Engineer: A phenylalanine on a target helix stands out at this site, within reach of two binder helices. The target is a SpoIIAA-like protein from Flavobacteriaceae.

Its sequence is: MQFENSSLSKKYTYSLKKFGFGKLFFLEKIIVAEMNYGIHFDWDKTEIITNSILQHYGKNCKVGYISNRINSYSFEPDIWSKFFEKYNFVVASASVYYSKMTLMNATIEKQFSKRKIKITSSLEDAFDWILSLKELS

The starting minibinder is: MKKKEEKQEEILERFAKDLLKIQEDEGKSDEVKARLLEKLTKFYKDFIDESGAKVFRRQVKSIAKFIVKKAKKKK

Predicted complex (target, then binder):
């Protein structure tokens, strides 16, 4: 389900940031990301998003990141490992799938990240998991 | 009978594990790995709808390119 159409979007305050390749919803401690169908998510796009995140929350923030995979898209397999070499503000990551293809996208992401990524079938489960983590309390 | 009842999550997890096995195989050149990844994509395409196949093939090519790039850095 798109975040805007979910009960979560009515429960939590958020700011929307649109990019040519997708959109991000900035909540208090959670970022929900929804990429456009068929894009290739690379390091240049990661830096664009990162600059917007740090501008919104400040350089010392700690947030959870949810990939809400409404649309299937490809990505550089080393994105998360490269990200954690440079940045430390994402303390938890989840990936939400809606189809066999988006489950495969999320599974590949998890295998190459070398970090804990929670794969869920709903936004609500991803929120519940992230909000349960002590790193965000 | 049992084959059609196999969970989709299990099939996709096995596919992801097969990708990693190819990536981690030190006995094969990066060019061989790229070719194997494309063959793996074709093998699993019956589990992916037609609209997803293009994205999937690009994902496999991106993985193959990453493997080649990583091998060059070891020098």
């Amino acid at each position: 389900m798109q975040f805007e159409n979910s009960s979560l979007s009515k429960k939590y305050t958020y700011s929307l940031k649109k990019f040519g390749f997708g959109k991000l919803f900035f909540l208090e401690k959670i970022i929900v990301a929804e990429m456009n169908y068929g894009i290739h998510f690379d390091w240049d796009k990661t830096e664009i998003i990162t600059n917007s995140i740090l501008q919104h929350y400040g350089k010392n923030c700690k947030v959870g990141y949810i990939s809400n995979r409404i649309n299937s898209y490809s990505f550089e397999p080393d994105i998360w490992s490269k990200f954690f070499e440079k940045y430390n503000f994402v303390v938890a990551s989840a990936s939400v799938y809606y189809s066999k293809m988006t489950l495969m996208n999320a599974t590949i992401e998890k295998q190459f990240s070398k970090r804990k990524i929670k794969i869920t079938s709903s936004l609500e489960d991803a929120f519940d998991w992230i909000l349960s983590l002590k790193e965000l309390s | 009978m049992k084959k059609k009842e196999e969970k989709q999550e299990e099939i996709l997890e096995r596919f992801a594990k097969d990708l990693l096995k190819i990536q981690e195989d030190e006995g094969k050149s990066d060019e061989v790995k790229a070719r194997l990844l494309e063959k793996l994509t074709k093998f699993y395409k019956d589990f992916i709808d037609e609209s997803g196949a293009k994205v999937f093939r690009r994902q496999v090519k991106s993985i193959a390119k990453f493997i080649v790039k990583k091998a060059k850095k070891k020098k």

How do they meet?

Analyst: That residue is target F112. Binder helix 1 lies along target M104, I108, Q111 and F112, while helix 3 also covers the target loops around Y37 and F75. All structures and binding outcomes here are computed rather than measured. Each design is compared with the best so far, the reference.

Engineer: What about E13K+L20F in helix 1? E13 has no stable partner, and L20 touches target Q111.

Analyst: The pair is predicted to be neutral and is not kept. K13 stays free and F20 still meets Q111, so the ring seems to add little.

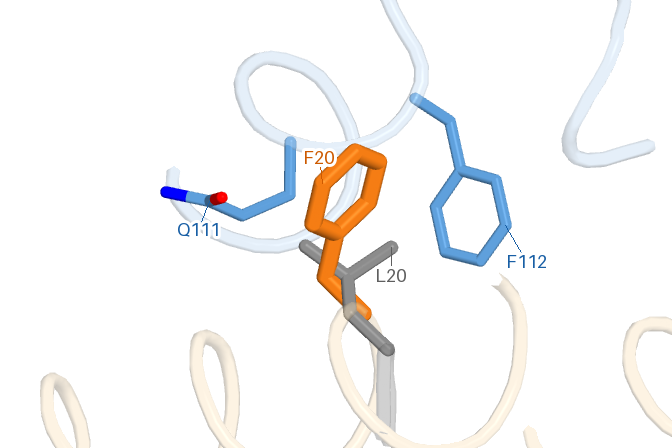
L20F beside target Q111 and F112, with the old side chain gray, the new one orange and target residues blue. Only one of the repeated predictions is pictured each time, with dashes for its possible hydrogen bonds; the description keeps to bonds found in a majority of the models.

Engineer: And G52N+I67Y in helix 3? G52 grazes target Y37 and M101, while I67 makes no lasting contact.

Analyst: The modelled interface improves, and this becomes the reference. N52 rests against target M101 and Y67 against F112. Either may help by covering hydrophobic surface.

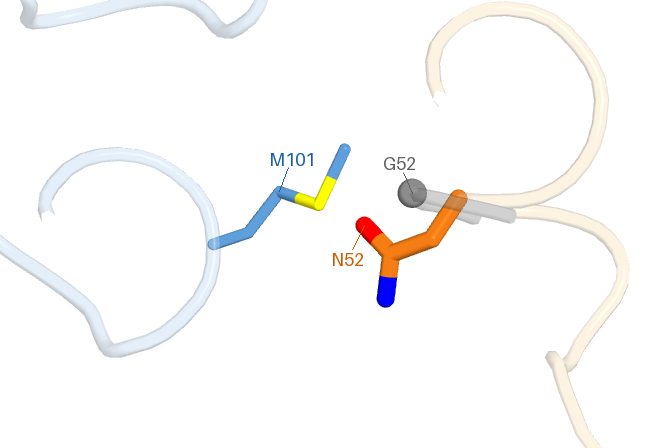
G52N beside target M101.

Engineer: How does L20T+Q59I+I63W fare? L20 meets target T107 and Q111. Q59 lies on target S74 and F75, hydrogen-bonding to the F75 backbone, and I63 sits among target P77, I108 and F112.

Analyst: It scores far below the reference, with no reliable placement. Isoleucine cannot make that hydrogen bond and tryptophan may be too bulky, but their effects are not separated.

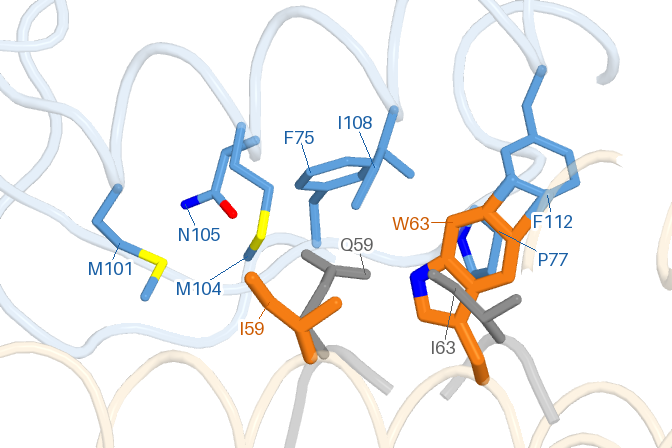
Q59I+I63W among target F75, P77, I108 and F112.

Engineer: Take F15V+V55A+F56H. F15 touches target M104, V55 nestles among target Y37, S72, Y73, S74 and M101, and F56 brushes M101.

Analyst: That gives a large predicted loss and an uncertain binding mode. All three side chains become smaller or more polar, which plausibly reduces hydrophobic burial.

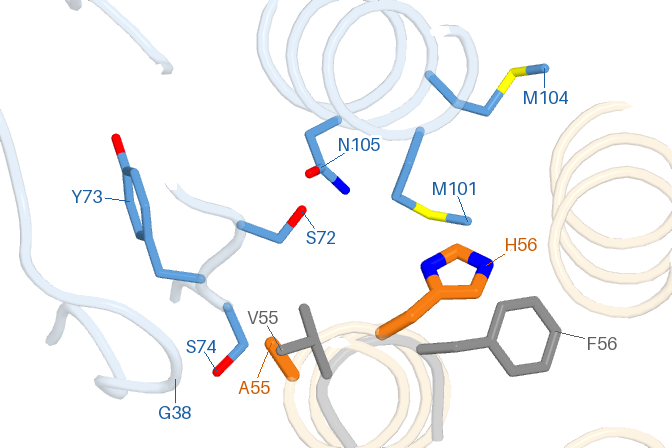
V55A+F56H near target S72, Y73, S74, M101 and M104.

Engineer: What of L12R+R58K+F66V? L12 contacts target M101. R58 hydrogen-bonds to the target G38 backbone and touches H40 and S74, while binder F66 covers target P77, D78 and F112.

Analyst: This design is predicted to bind more weakly and has no dependable pose. A charge beside M101 or valine's short reach could be responsible, though lysine may contribute too.

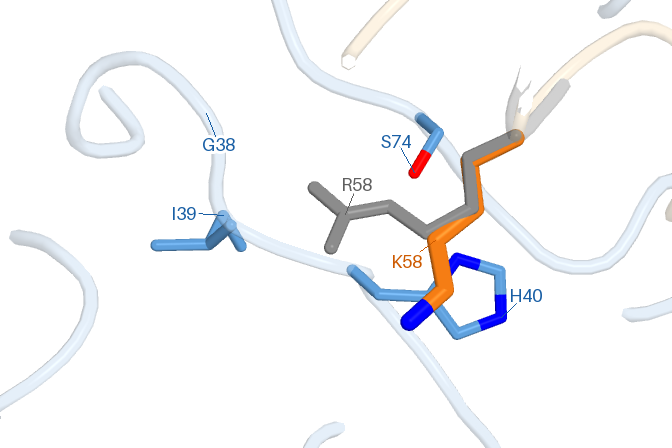
R58K near target G38, I39, H40 and S74.

Engineer: And E13V+S62A? In the current reference, E13 forms a salt bridge with target K100, and S62 skims target H40, F75, E76 and P77.

Analyst: It scores level with the reference, which stays. V13 touches K100 without the charge pairing, and A62 remains in light contact. The salt bridge looks dispensable, although other contacts also shift.

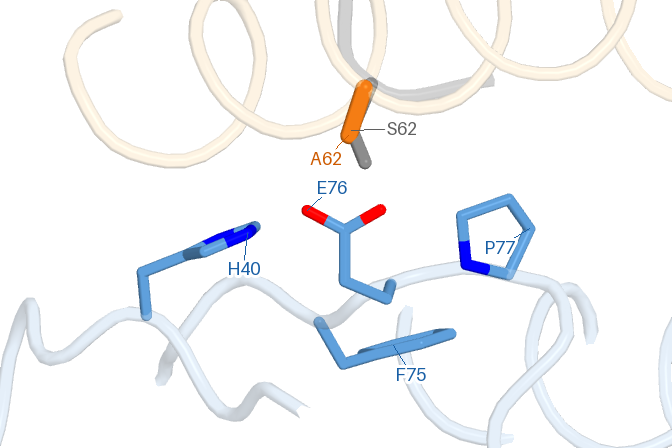
S62A near target H40, F75, E76 and P77.

Engineer: E13Q+F56L changes that same partner of target K100, plus the ring that brushes target M101. What happens?

Analyst: Predicted binding is about unchanged, so neither is kept. Q13 touches K100 without a salt bridge, and L56 meets target M101 and M104. Binder I63 loses target I108, so gains and losses may cancel.

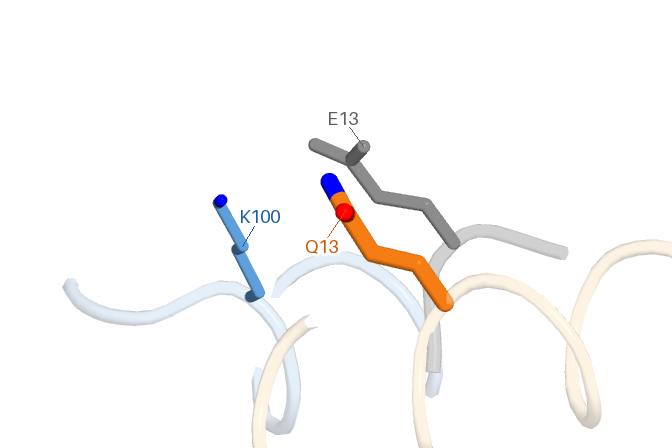
E13Q beside target K100.

Engineer: What about E13K+S62Y, replacing the partner of target K100 and the serine near target H40 and E76?

Analyst: The modelled interface deteriorates. K13 loses contact, Y62 leans on H40 and E76, and binder V55 leaves target M101. The ring may crowd the loops, or K100 may repel the lysine, although E13K is tolerated in the earlier design, where it has no bridge to break.

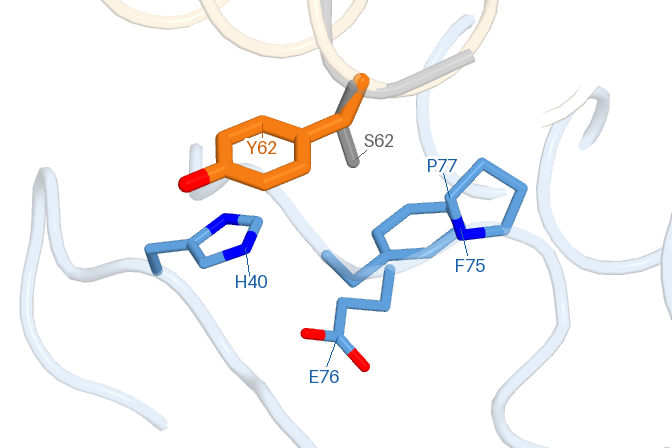
S62Y near target H40, F75, E76 and P77.

Engineer: Consider Q59G+I63K. Q59 bonds to the target F75 backbone, and I63 contacts target P77, I108 and F112.

Analyst: The pair is predicted to be strongly deleterious, and the binder cannot be placed with confidence. Glycine removes the bonding side chain, and lysine brings charge to a hydrophobic patch. Either could explain it.

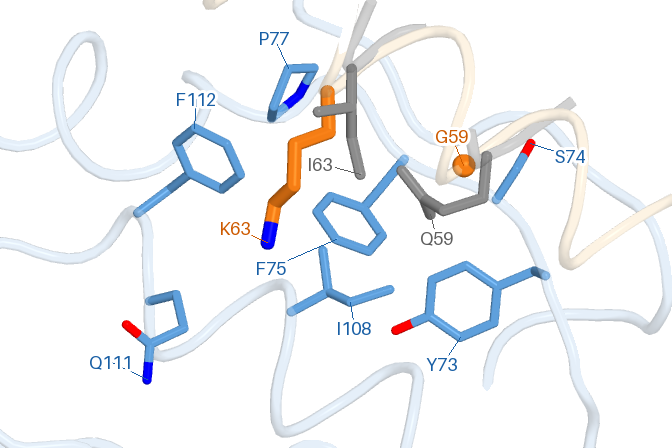
Q59G+I63K among target S74, F75, P77, I108 and F112.

Engineer: How about V55F+S62I? V55 sits between target Y37, S72 to S74 and M101, and S62 lightly contacts target H40, F75, E76 and P77.

Analyst: It scores below the reference. F55 meets target Y37, G38 and S72 but gives up Y73, S74 and M101, while I62 presses on H40 and P77. Binder S51 also loses its hydrogen bond to Y37, suggesting that added bulk displaces helix 3.

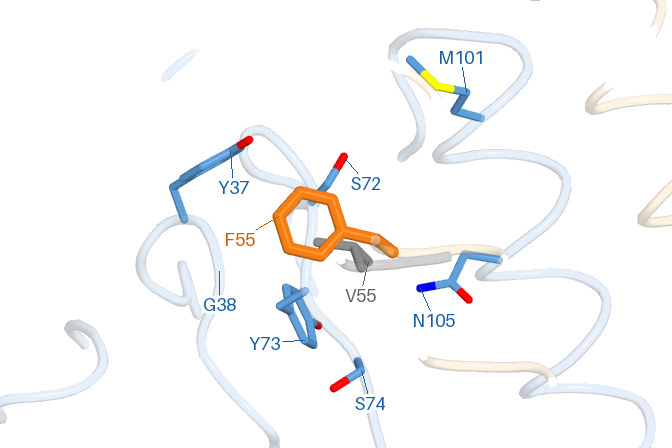
V55F among target Y37, G38, S72, Y73, S74 and M101.

Engineer: And S51L+Y67F? The backbone of S51 bonds to target Y37, and Y67 rests on target F112.

Analyst: The predicted loss is large, with no trustworthy pose. The old contacts do not readily explain it, since leucine retains a backbone and phenylalanine a ring. Serine's small size or either hydroxyl might matter.

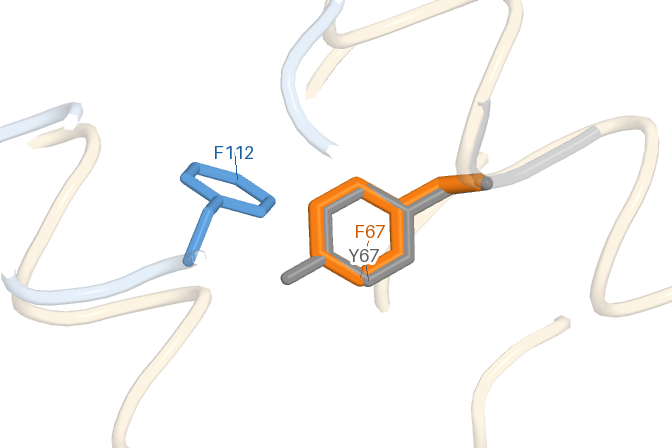
Y67F beside target F112.

Engineer: What does E24N+S62A do? E24 only grazes target Q111, as S62 does target H40, F75, E76 and P77.

Analyst: It is predicted to bind more tightly and becomes the reference. N24 hydrogen-bonds to Q111, while A62 keeps the same faint contacts. Pairing two amides is a plausible reason, but neither substitution appears alone.

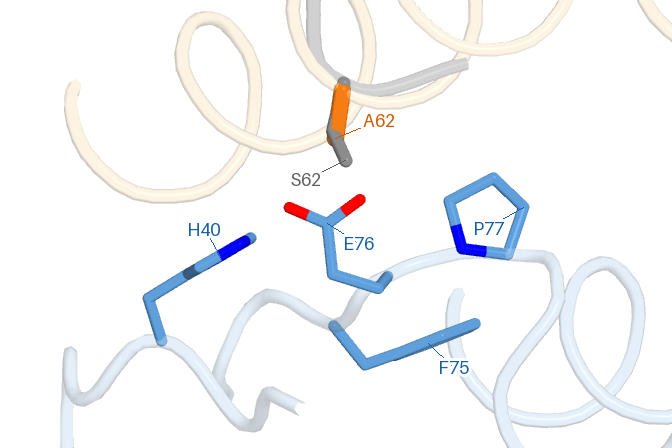
S62A alongside target H40, F75, E76 and P77.

Engineer: Take E9D+D30Y. E9 touches target K100, and D30, in helix 2, has no persistent target contact.

Analyst: This scores far above the reference and replaces it. D9 still touches K100, and Y30 finds no steady partner. The contacts leave the gain unexplained.

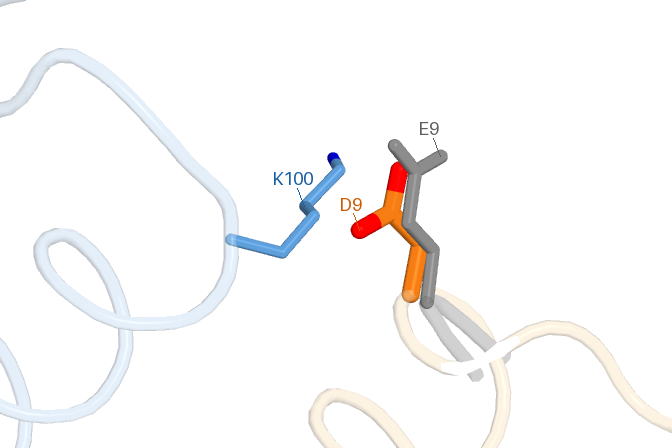
E9D beside target K100.

Engineer: What about K54H+R58M? K54 brushes target Y37 and G38, and R58 bonds to the G38 backbone.

Analyst: The effect is predicted to be neutral, and the reference stands. H54 takes over the bond to G38, and M58 lies against target H40, while binder E13 loses its salt bridge. Arginine appears replaceable here.

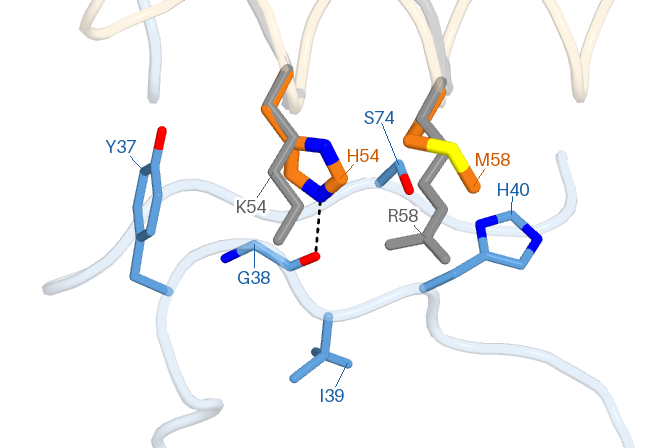
K54H+R58M near target Y37, G38, I39, H40 and S74.

Engineer: And A16T+R58E+F66L? A16 skims target M104, R58 bonds to target G38, and F66 covers target P77, D78 and F112.

Analyst: That is a predicted gain, and all three carry forward. T16 reaches target T107, E58 only grazes target S74, and L66 keeps the ring's partners. The added helix 1 contact may help, and leucine seems sufficient at 66, but the credit cannot be divided.

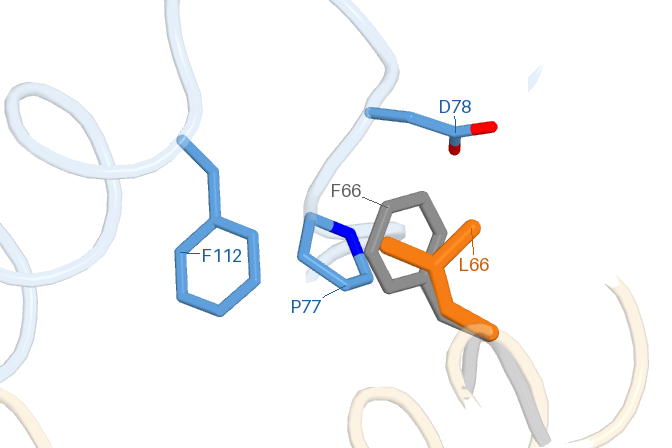
F66L beside target P77, D78 and F112.

Engineer: How does K54R+V55I do? K54 now rests on target G38, and V55 still meets target Y37, S72, Y73, S74 and M101.

Analyst: It is predicted to bind more weakly. R54 has no stable contact, and I55 trades S74 for G38. As with phenylalanine, a larger residue at 55 may fit poorly, though the lost contact at 54 could also matter.

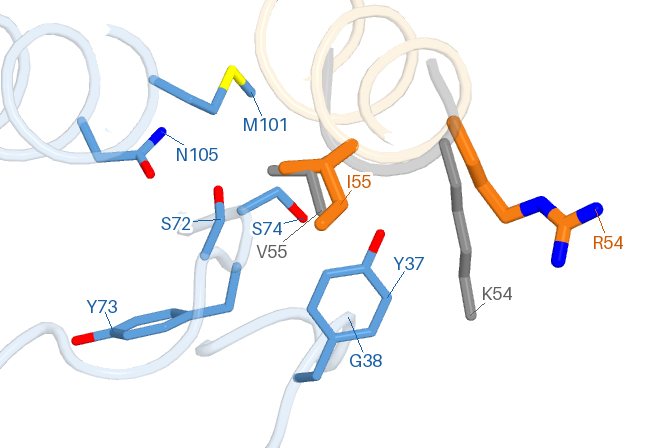
K54R+V55I near target Y37, G38, S72, Y73, S74 and M101.

Engineer: What of D9W+E13Q+I63E? D9 and E13 touch target K100, the latter through a salt bridge, and I63 meets target P77, I108 and F112.

Analyst: The modelled interface deteriorates sharply. W9 stays on K100, Q13 disengages, and E63 keeps P77 and F112 but loses I108. Charge in that hydrophobic patch is a likely cost, and removing both acids near K100 may add to it.

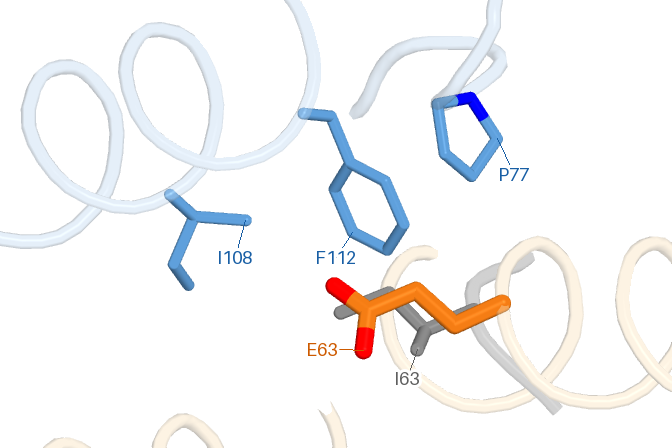
I63E among target P77, I108 and F112.

Engineer: Which design is best overall?

Analyst: The one carrying E9D+A16T+E24N+D30Y+G52N+R58E+S62A+F66L+I67Y. It scores far above the start, and its interface is predicted with confidence.

Its sequence is: MKKKEEKQDEILERFTKDLLKIQNDEGKSYEVKARLLEKLTKFYKDFIDESNAKVFREQVKAIAKLYVKKAKKKK

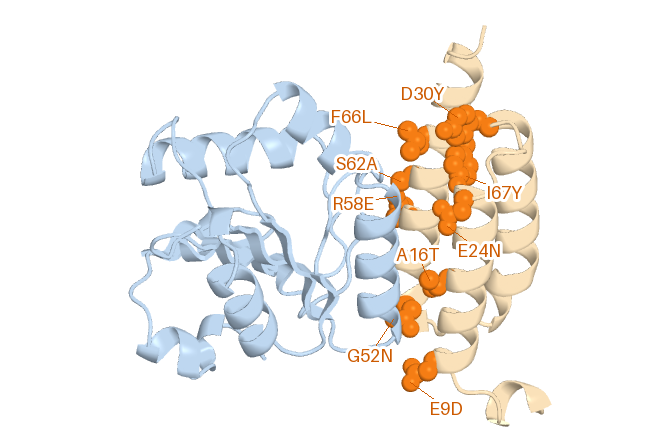
The final complex, with the target pale blue, the binder pale orange and side chains that differ from the start as orange spheres.

Engineer: So what does this target want from a binder?

Analyst: The substitutions come in groups, so preferences at single positions are inferences. On helix 3, the predictions favor a compact valine at 55, a glutamine at 59 bonding to the target F75 backbone, and isoleucine at 63 among target P77, I108 and F112. Leucine or phenylalanine at 66 and tyrosine at 67 extend that cover, while binder S51 and N52 meet target Y37 and M101. Position 58 tolerates quite different side chains.

On helix 1, they favor hydrophobic L12, F15 and L19 along target M101, M104 and I108, and an amide at 24 for target Q111. Acids at 9 and 13 suit target K100, though the salt bridge from 13 seems optional. They disfavor charge at 63, bulk at 55, 62 or 63, losing the glutamine at 59, and stripping hydrophobic surface from 15, 55 and 56 together.